# Substitutions in a nanobody against a Chryseobacterium protein

The starting design is a 122-residue nanobody modelled against the strands and loops of a T9SS C-terminal target domain-containing protein from Chryseobacterium nematophagum.

Target: MCSASINVLGLHDIAGVKNDIVDIFPTPTKDLITILSNENLKSYNIFDESGKMVLSFFFKGNKKEIDLSILKPGDYIIMIETETKTINKKIIKQ

Starting design: QVQLVESGGGLVQPGGSLRLSCAASGFTFSTNLGGWYRQAPGKQRELVARFFNDGRTLYADSVKGRFTISGDNAKNTVYLQMNSLKPEDTAVYYCNANELRRGSFFDFKEYWGQGTQVTVSS

The two are predicted to dock like this:
């Protein structure tokens, strides 16, 4: 019997790949990234390598497209606040 | 080595106030991020408030207007002022910190305190 939801609802399943409740893609990117989440998002905050916050947005929802075209090419970290977690991921802007 | 020590929890009647403190060592709030989470029995831990390094703040909807996060850089301490407390605010409150690391590793490193109990009951 399919007792386990193998989709987004099974975040802690045995694969371990689904431990993240937030997915961010694509990286590398030239312009756009997408945030997808299983729970409500509260904010995203993007930091450059000097630690300066260069983009920030407070919102509600499970999906957000972000236009990075104004950012210089380089490495960035996006910090995502959800209702339950803070998730940090690296972004490569081309 | 980073330590975060919470204090200020306790038992309070509905409508009362408490101020939680989170003192840090091995970590500096003025150049990094501080915050508060809480966890009630049988529930997932939830974000209460976040203090960003540009001075912006974020609150859970359930606490907006009642709770205020602030910092004191001289004491390397982050505070959560909790007013108009309700029984629903009963939880263990955890200090959360995110250190931006640079150089060979460009990432955030997350730290947690051990928690302080807040109980709101008549």
């Amino acid at each position: 019997m399919c007792s386990a939801s193998i989709n987004v609802l099974g975040l802690h399943d045995i694969a371990g790949v689904k431990n993240d409740i937030v997915d961010i893609f694509p990286t590398p990117t030239k312009d756009l990234i997408t945030i997808l989440s299983n729970e409500n998002l509260k904010s995203y905050n993007i930091f450059d390598e000097s630690g300066k916050m260069v983009l920030s947005f407070f919102f509600k929802g499970n999906k957000k497209e972000i236009d990075l075209s104004i950012l210089k090419p380089g490495d960035y970290i996006i910090m995502i606040e959800t209702e339950t977690k803070t998730i940090n991921k690296k972004i490569i802007k081309q | 080595q980073v330590q975060l020590v919470e204090s200020g929890g306790g038992l309070v009647q509905p409508g009362g106030s408490l101020r939680l403190s989170c003192a840090a060592s091995g970590f500096t709030f003025s150049t990094n991020l501080g915050g508060w989470y809480r966890q009630a029995p049988g529930k997932q831990r939830e974000l209460v408030a976040r203090f960003f390094n540009d001075g912006r703040t974020l609150y859970a909807d359930s606490v907006k207007g009642r709770f205020t996060i602030s910092g004191d850089n001289a004491k390397n301490t982050v505070y959560l002022q909790m007013n108009s407390l309700k029984p629903e605010d009963t939880a263990v409150y955890y200090c959360n910190a995110n250190e931006l690391r640079r150089g060979s590793f460009f990432d955030f490193k997350e730290y947690w305190g051990q928690g302080t109990q807040v109980t709101v009951s008549s």

Numbering runs sequentially along each chain, without an antibody scheme. Binder L33 in CDR1 rests on target M79. CDR2 meets target N45, M53, F58 and E81, while CDR3 covers target F47, I77 and the D48–G51 loop. The framework also participates, with D61 forming salt bridges to target K42 and K60.

All structures and outcomes here are computed, and none is confirmed by experiment. Each design builds on the best so far, called the template.

## L33V, F52Y and T57M

Q: Binder L33 touches target M79, F52 lies against target N45, M53 and F58, and T57 grazes that F58. Are these substitutions a predicted gain or loss for binding?

A: Seemingly a gain, and all are carried forward. V33 additionally reaches target F47, Y52 adds hydrogen bonds to target S43 and N45, and M57 stays peripheral. Tyrosine's hydroxyl plausibly suits this polar rim, though its contribution is not isolated.

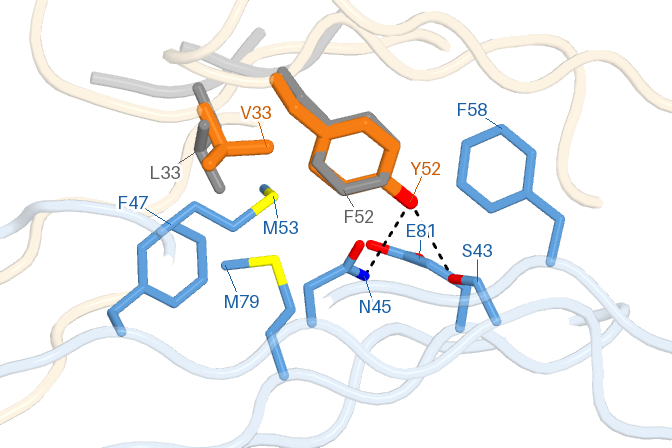
F52Y and L33V near target S43, N45, F47 and M79, with old side chains gray, new ones orange and target residues blue. Each close-up shows one of several predicted models, with close polar atoms joined by dashes; some don't hold up in repeat predictions, and the text doesn't count them.

## V33L

Q: Binder V33 touches target F47 and M79. Is restoring leucine predicted to outperform the template?

A: No, it underperforms, so valine stays. L33 meets only target M79, and binder Y37, Q44 and R50 lose packing while L47 gains some. The longer side chain may shift how the nanobody sits.

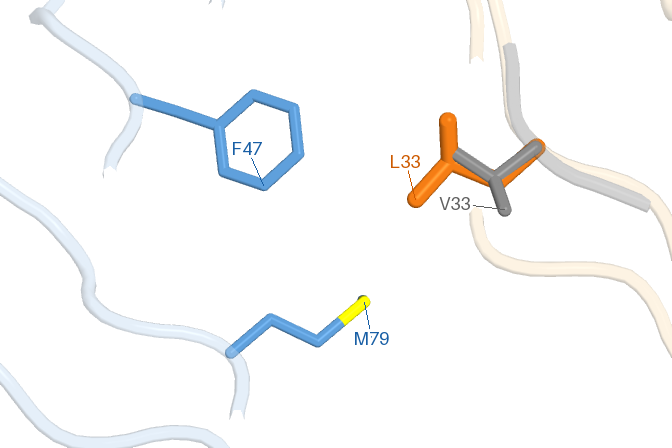
V33L near target F47 and M79, with the old binder laid onto the new pose.

## L58Y, D107W and F108V

Q: Binder L58 contacts target K42, F58 and E81, D107 grazes target I77, and F108 covers target I77, M79 and N88. Do these substitutions weaken predicted binding?

A: Yes, greatly. Y58 loses target E81, V108 loses target M79, and W107 remains marginal. Binder Y52 also loses its hydrogen bond to target S43. Valine may be too short at 108, but the blame cannot be apportioned.

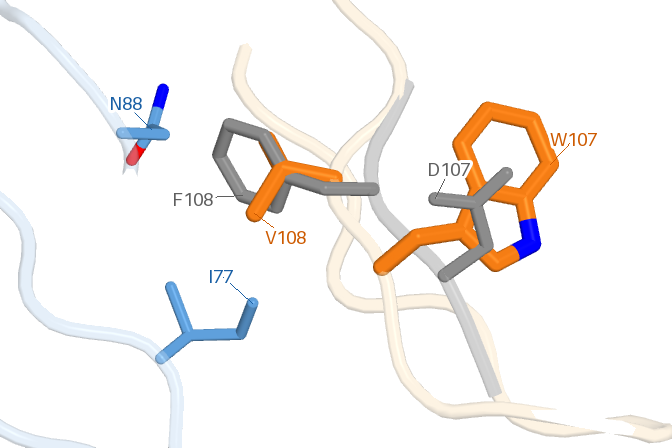
F108V and D107W near target I77 and N88, with the old binder laid onto the new pose.

## V33H, Y52N and R56L

Q: Binder V33 meets target F47 and M79, Y52 hydrogen-bonds to target S43 and N45, and R56 to target S56. Would you expect a gain or a loss?

A: A large predicted loss, with no reliable placement of the nanobody. More polar side chains at 33 and 52 may cover the hydrophobic surface poorly.

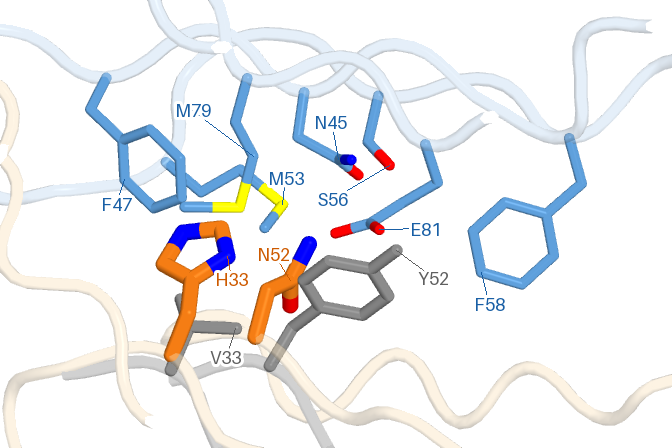
Y52N and V33H overlaid on the template's pose near target N45, F47 and M79.

## V33L, N98D and L100E

Q: Binder V33 and N98 both touch target M79, and L100 rests on target G51. Does this design outperform the template?

A: No, it is predicted to do far worse, and its position is uncertain. The new carboxylates may be repelled by target D48 and E49, although V33L is already unfavorable alone.

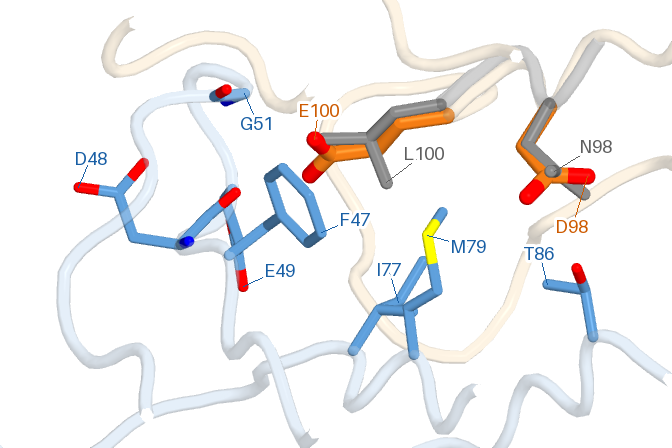
L100E and N98D overlaid on the template's pose near target D48, E49, G51 and M79.

## Y52T

Q: Binder Y52 lies against target M53 and F58 while hydrogen-bonding to target S43 and N45. Does threonine weaken modelled binding?

A: Yes, severely, leaving no dependable pose. This lone substitution shows that position 52 matters. Threonine keeps a hydroxyl but probably lacks the reach and packing surface of the ring.

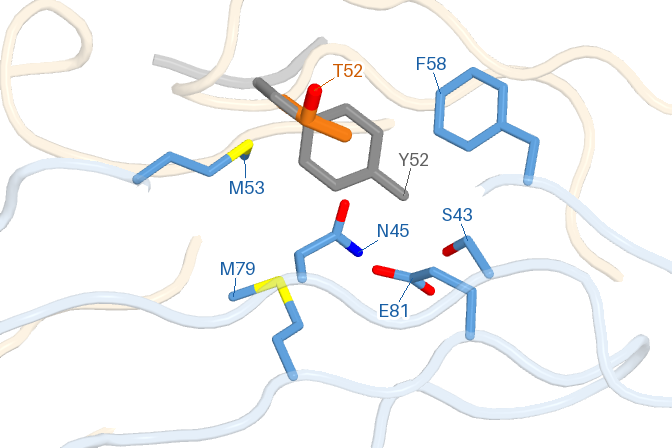
Y52T overlaid on the template's pose near target S43, N45, M53 and F58.

## R56F, L100V and F106Y

Q: Binder R56 touches target S56 and F58, L100 meets target G51, and F106 nestles among target D48, E49, D75, Y76 and I77. Is this design a gain or a loss?

A: A large computed loss, with the complex unresolved. An added hydroxyl may fit poorly at 106, and phenylalanine cannot make arginine's hydrogen bond, but neither explanation is isolated.

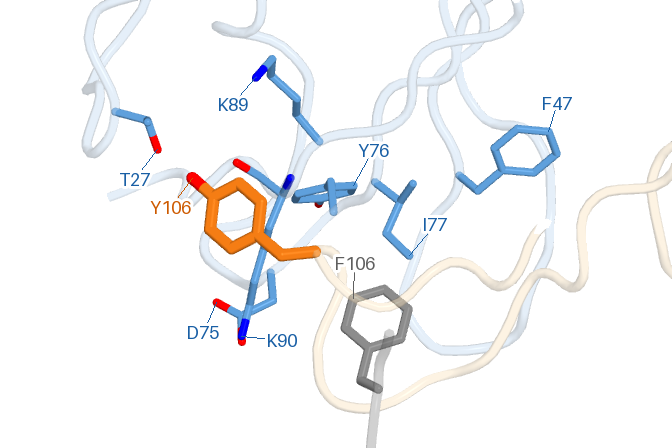
F106Y overlaid on the template's pose near target F47, D75, Y76 and I77.

## N98Q

Q: In the template, binder N98 touches only target M79. Is glutamine expected to outperform it?

A: Yes, and this design becomes the template. Q98 keeps target M79, reaches T86 and hydrogen-bonds to N88, a bond that asparagine makes in the starting design. The extra methylene probably places the amide more comfortably.

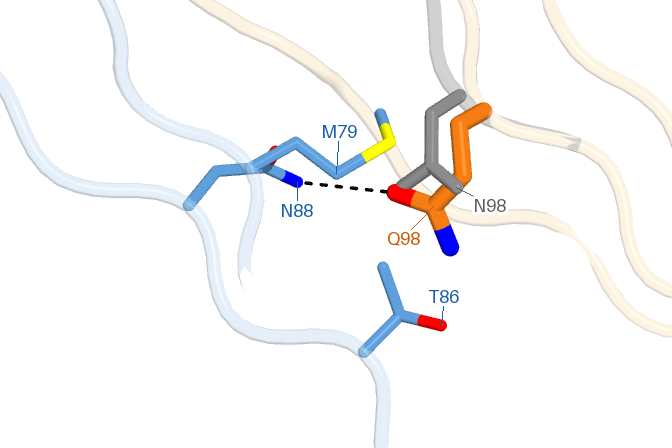
N98Q beside target M79, T86 and N88.

## Y52M, N53R and D54L

Q: Binder Y52 and D54 both contact target M53, and N53 hydrogen-bonds to the backbone of target G51. Do these substitutions weaken predicted binding?

A: Yes, sharply, and no trustworthy arrangement emerges. Methionine lacks tyrosine's ring and hydroxyl, a plausible cause, though the neighboring substitutions may also contribute.

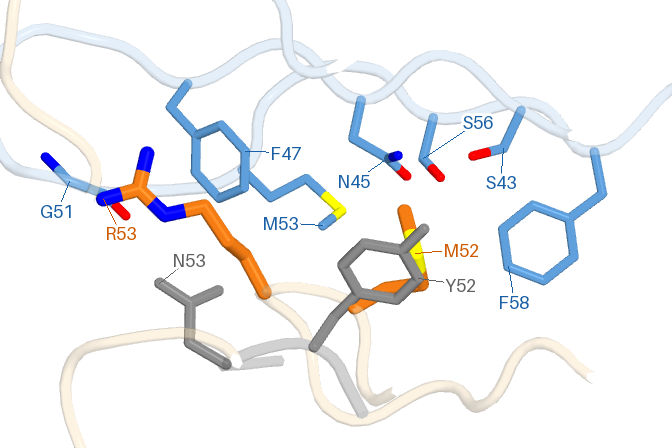
Y52M and N53R overlaid on the template's pose near target S43, N45, G51 and M53.

## M57T, Y59M and F108I

Q: Binder M57 grazes target F58, Y59 has no lasting contact, and F108 covers target F47, I77, M79 and N88. Would you call this a gain or a loss?

A: A predicted gain, so all three enter the template. I108 keeps target I77, M79 and N88, binder R102 gains target E49, and positions 57 and 59 stay peripheral. A ring seems unnecessary at 108, but the contacts do not clearly explain the improvement.

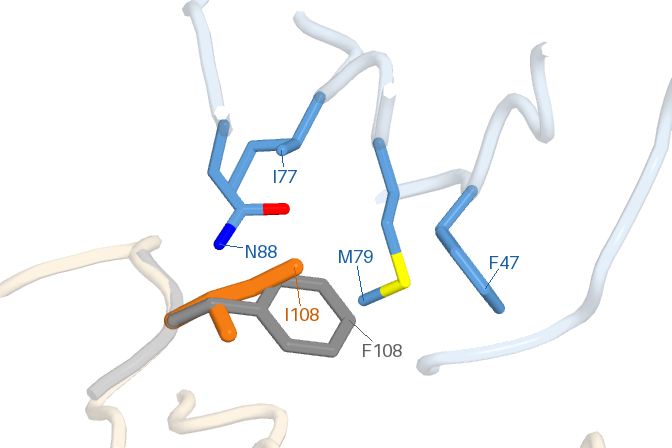
F108I beside target F47, I77, M79 and N88.

## R50A, F106H and D107Y

Q: Binder R50 forms a salt bridge with target E81 and a hydrogen bond with target T86. F106 sits between target D48–E49 and D75–I77, and D107 skims that I77. Does this design outperform the template?

A: No, it falls far behind in the prediction, without a settled pose. Alanine cannot pair with the target's charge, and histidine probably packs less well than phenylalanine.

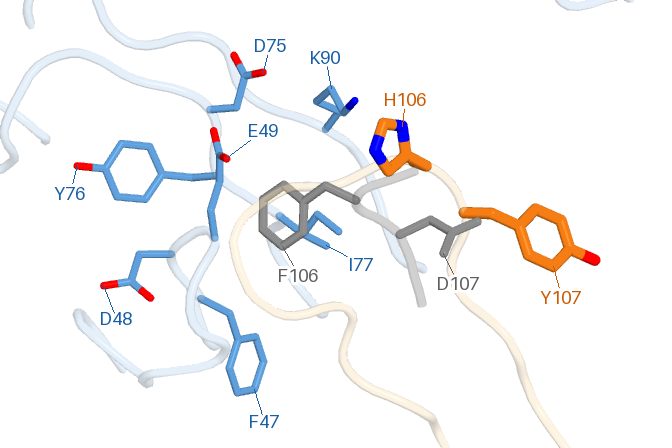
F106H and D107Y overlaid on the template's pose near target D48, E49, Y76 and I77.

## V33I, L58V and N96S

Q: Binder V33 now touches only target M79, L58 meets target F58 and E81, and N96 has no consistent partner. Do these substitutions weaken modelled binding?

A: Yes, greatly. Although I33 reaches target F47, V58 loses target E81, binder R50 loses its bond to target T86, and Y52 slips off target F58. Shortening residue 58 may loosen CDR2, though it is not tested alone.

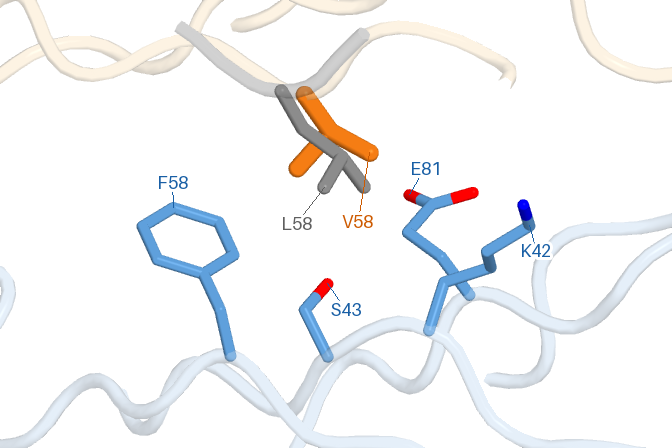
L58V near target K42, S43, F58 and E81.

## Y52Q

Q: Binder Y52 links polar target S43 and N45 with hydrophobic M53 and F58. Is glutamine a gain or a loss?

A: A large predicted loss, with no credible placement. Glutamine can form hydrogen bonds, so that ability alone seems insufficient. As with threonine, the missing ring is a likely cause.

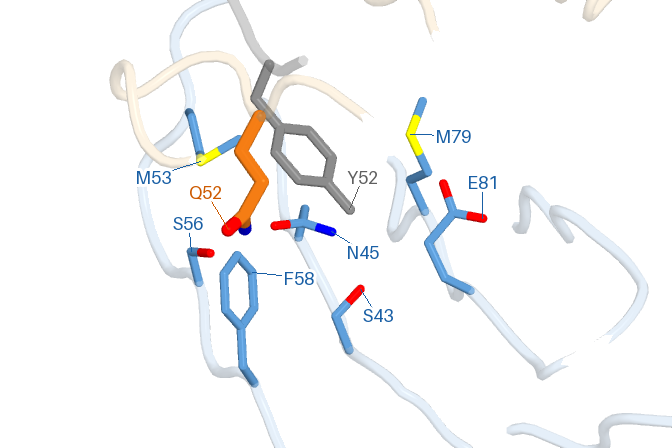
Y52Q overlaid on the template's pose near target S43, N45, M53 and F58.

## R56K, F106I and E110L

Q: Binder R56 hydrogen-bonds to target S56, F106 contacts target D48–E49 and D75–I77, and E110 brushes target T86. Is this design expected to outperform the template?

A: No, it fares far worse, and its contacts cannot be assigned. Keeping the charge at 56 and hydrophobicity at 106 does not protect this combination, so shape may matter too.

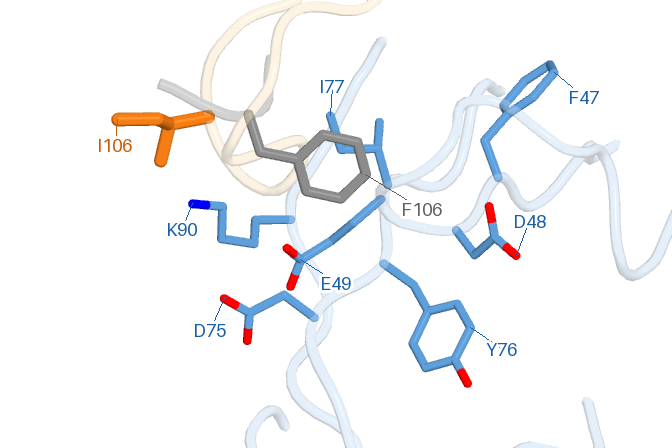
F106I overlaid on the template's pose near target D48, E49, Y76 and I77.

## V33L, D54A and L100F

Q: Binder V33 touches target M79, D54 touches target M53, and L100 meets target F47 and G51. Do these substitutions weaken computed binding?

A: Yes, by a wide margin. L33 and F100 keep the same partners, but A54 loses target M53, R102 loses target E49, and F106 loses target Y76. Added bulk may displace CDR3, outweighing a new hydrogen bond from binder Y52 to target E81.

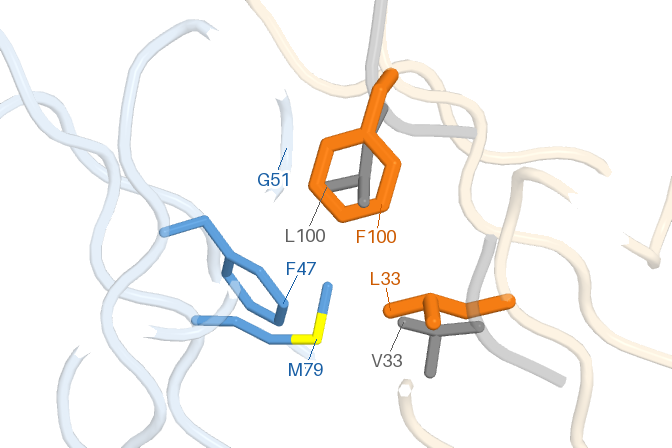
L100F and V33L near target F47, G51 and M79.

## R56I, F106K and I108L

Q: Binder R56 bonds to target S56, F106 and I108 share target I77, and I108 also meets target M79 and N88. Do you expect a gain or a loss?

A: A large predicted loss, with no well-defined complex. Despite the nearby target acids, the site around binder 106 may prefer a ring to a positive charge, though the other substitutions cloud that inference.

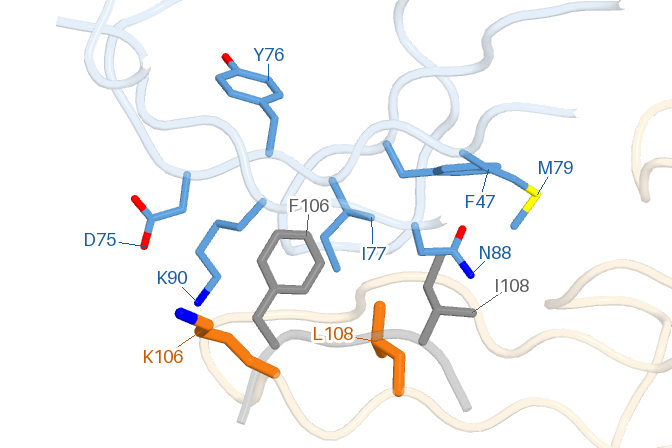
F106K and I108L overlaid on the template's pose near target D75, I77, M79 and N88.

## N53L, L100P and F106L

Q: Binder N53 and L100 both contact target G51, and F106 lies against target D48–E49 and D75–I77. Does this design outperform the template?

A: No, it is predicted to do far worse and cannot be placed reliably. Leucine at 53 offers no side-chain hydrogen bond, proline may distort CDR3, and leucine may underfill the site at 106.

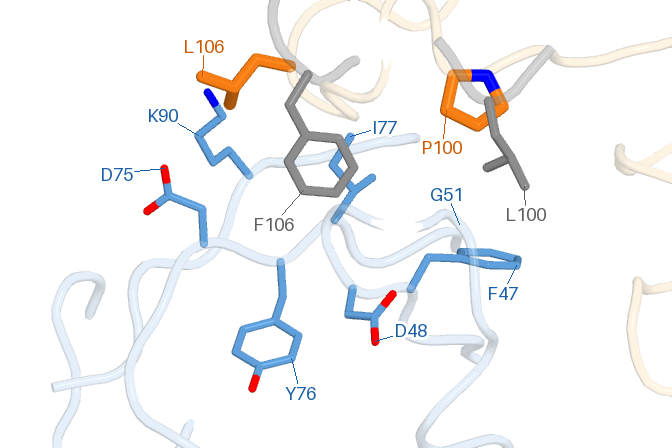
F106L and L100P overlaid on the template's pose near target F47, G51, Y76 and I77.

## What this target wants from a binder

The best design carries L33V, F52Y, Y59M, N98Q and F108I, with position 57 back at threonine. It is predicted to bind far better than the start, and its interface is modelled with confidence.

Final design: QVQLVESGGGLVQPGGSLRLSCAASGFTFSTNVGGWYRQAPGKQRELVARFYNDGRTLMADSVKGRFTISGDNAKNTVYLQMNSLKPEDTAVYYCNAQELRRGSFFDIKEYWGQGTQVTVSS

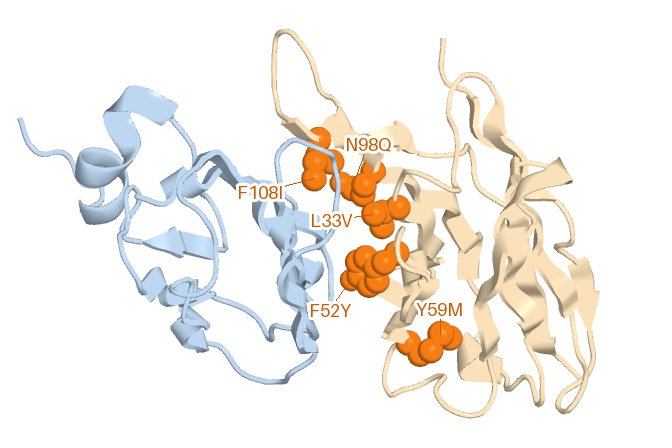
The final complex, with the target pale blue, the binder pale orange and side chains that differ from the start as orange spheres.

The predictions favor tyrosine at binder 52, with its ring against target M53 and F58 and hydrogen bonds to target S43 and N45. Around target M79, they favor valine at 33 and glutamine at 98, and accommodate isoleucine at 108. Binder R50 and D61 supply salt bridges, while Y37, N53, R56 and R102 add hydrogen bonds.

The predictions also favor keeping binder L58, L100 and F106 for packing, although these are only ever replaced alongside other residues. The clearest things to avoid are leucine at 33 and non-aromatic replacements at 52. More tentatively, avoid adding acidic side chains near target D48 and E49.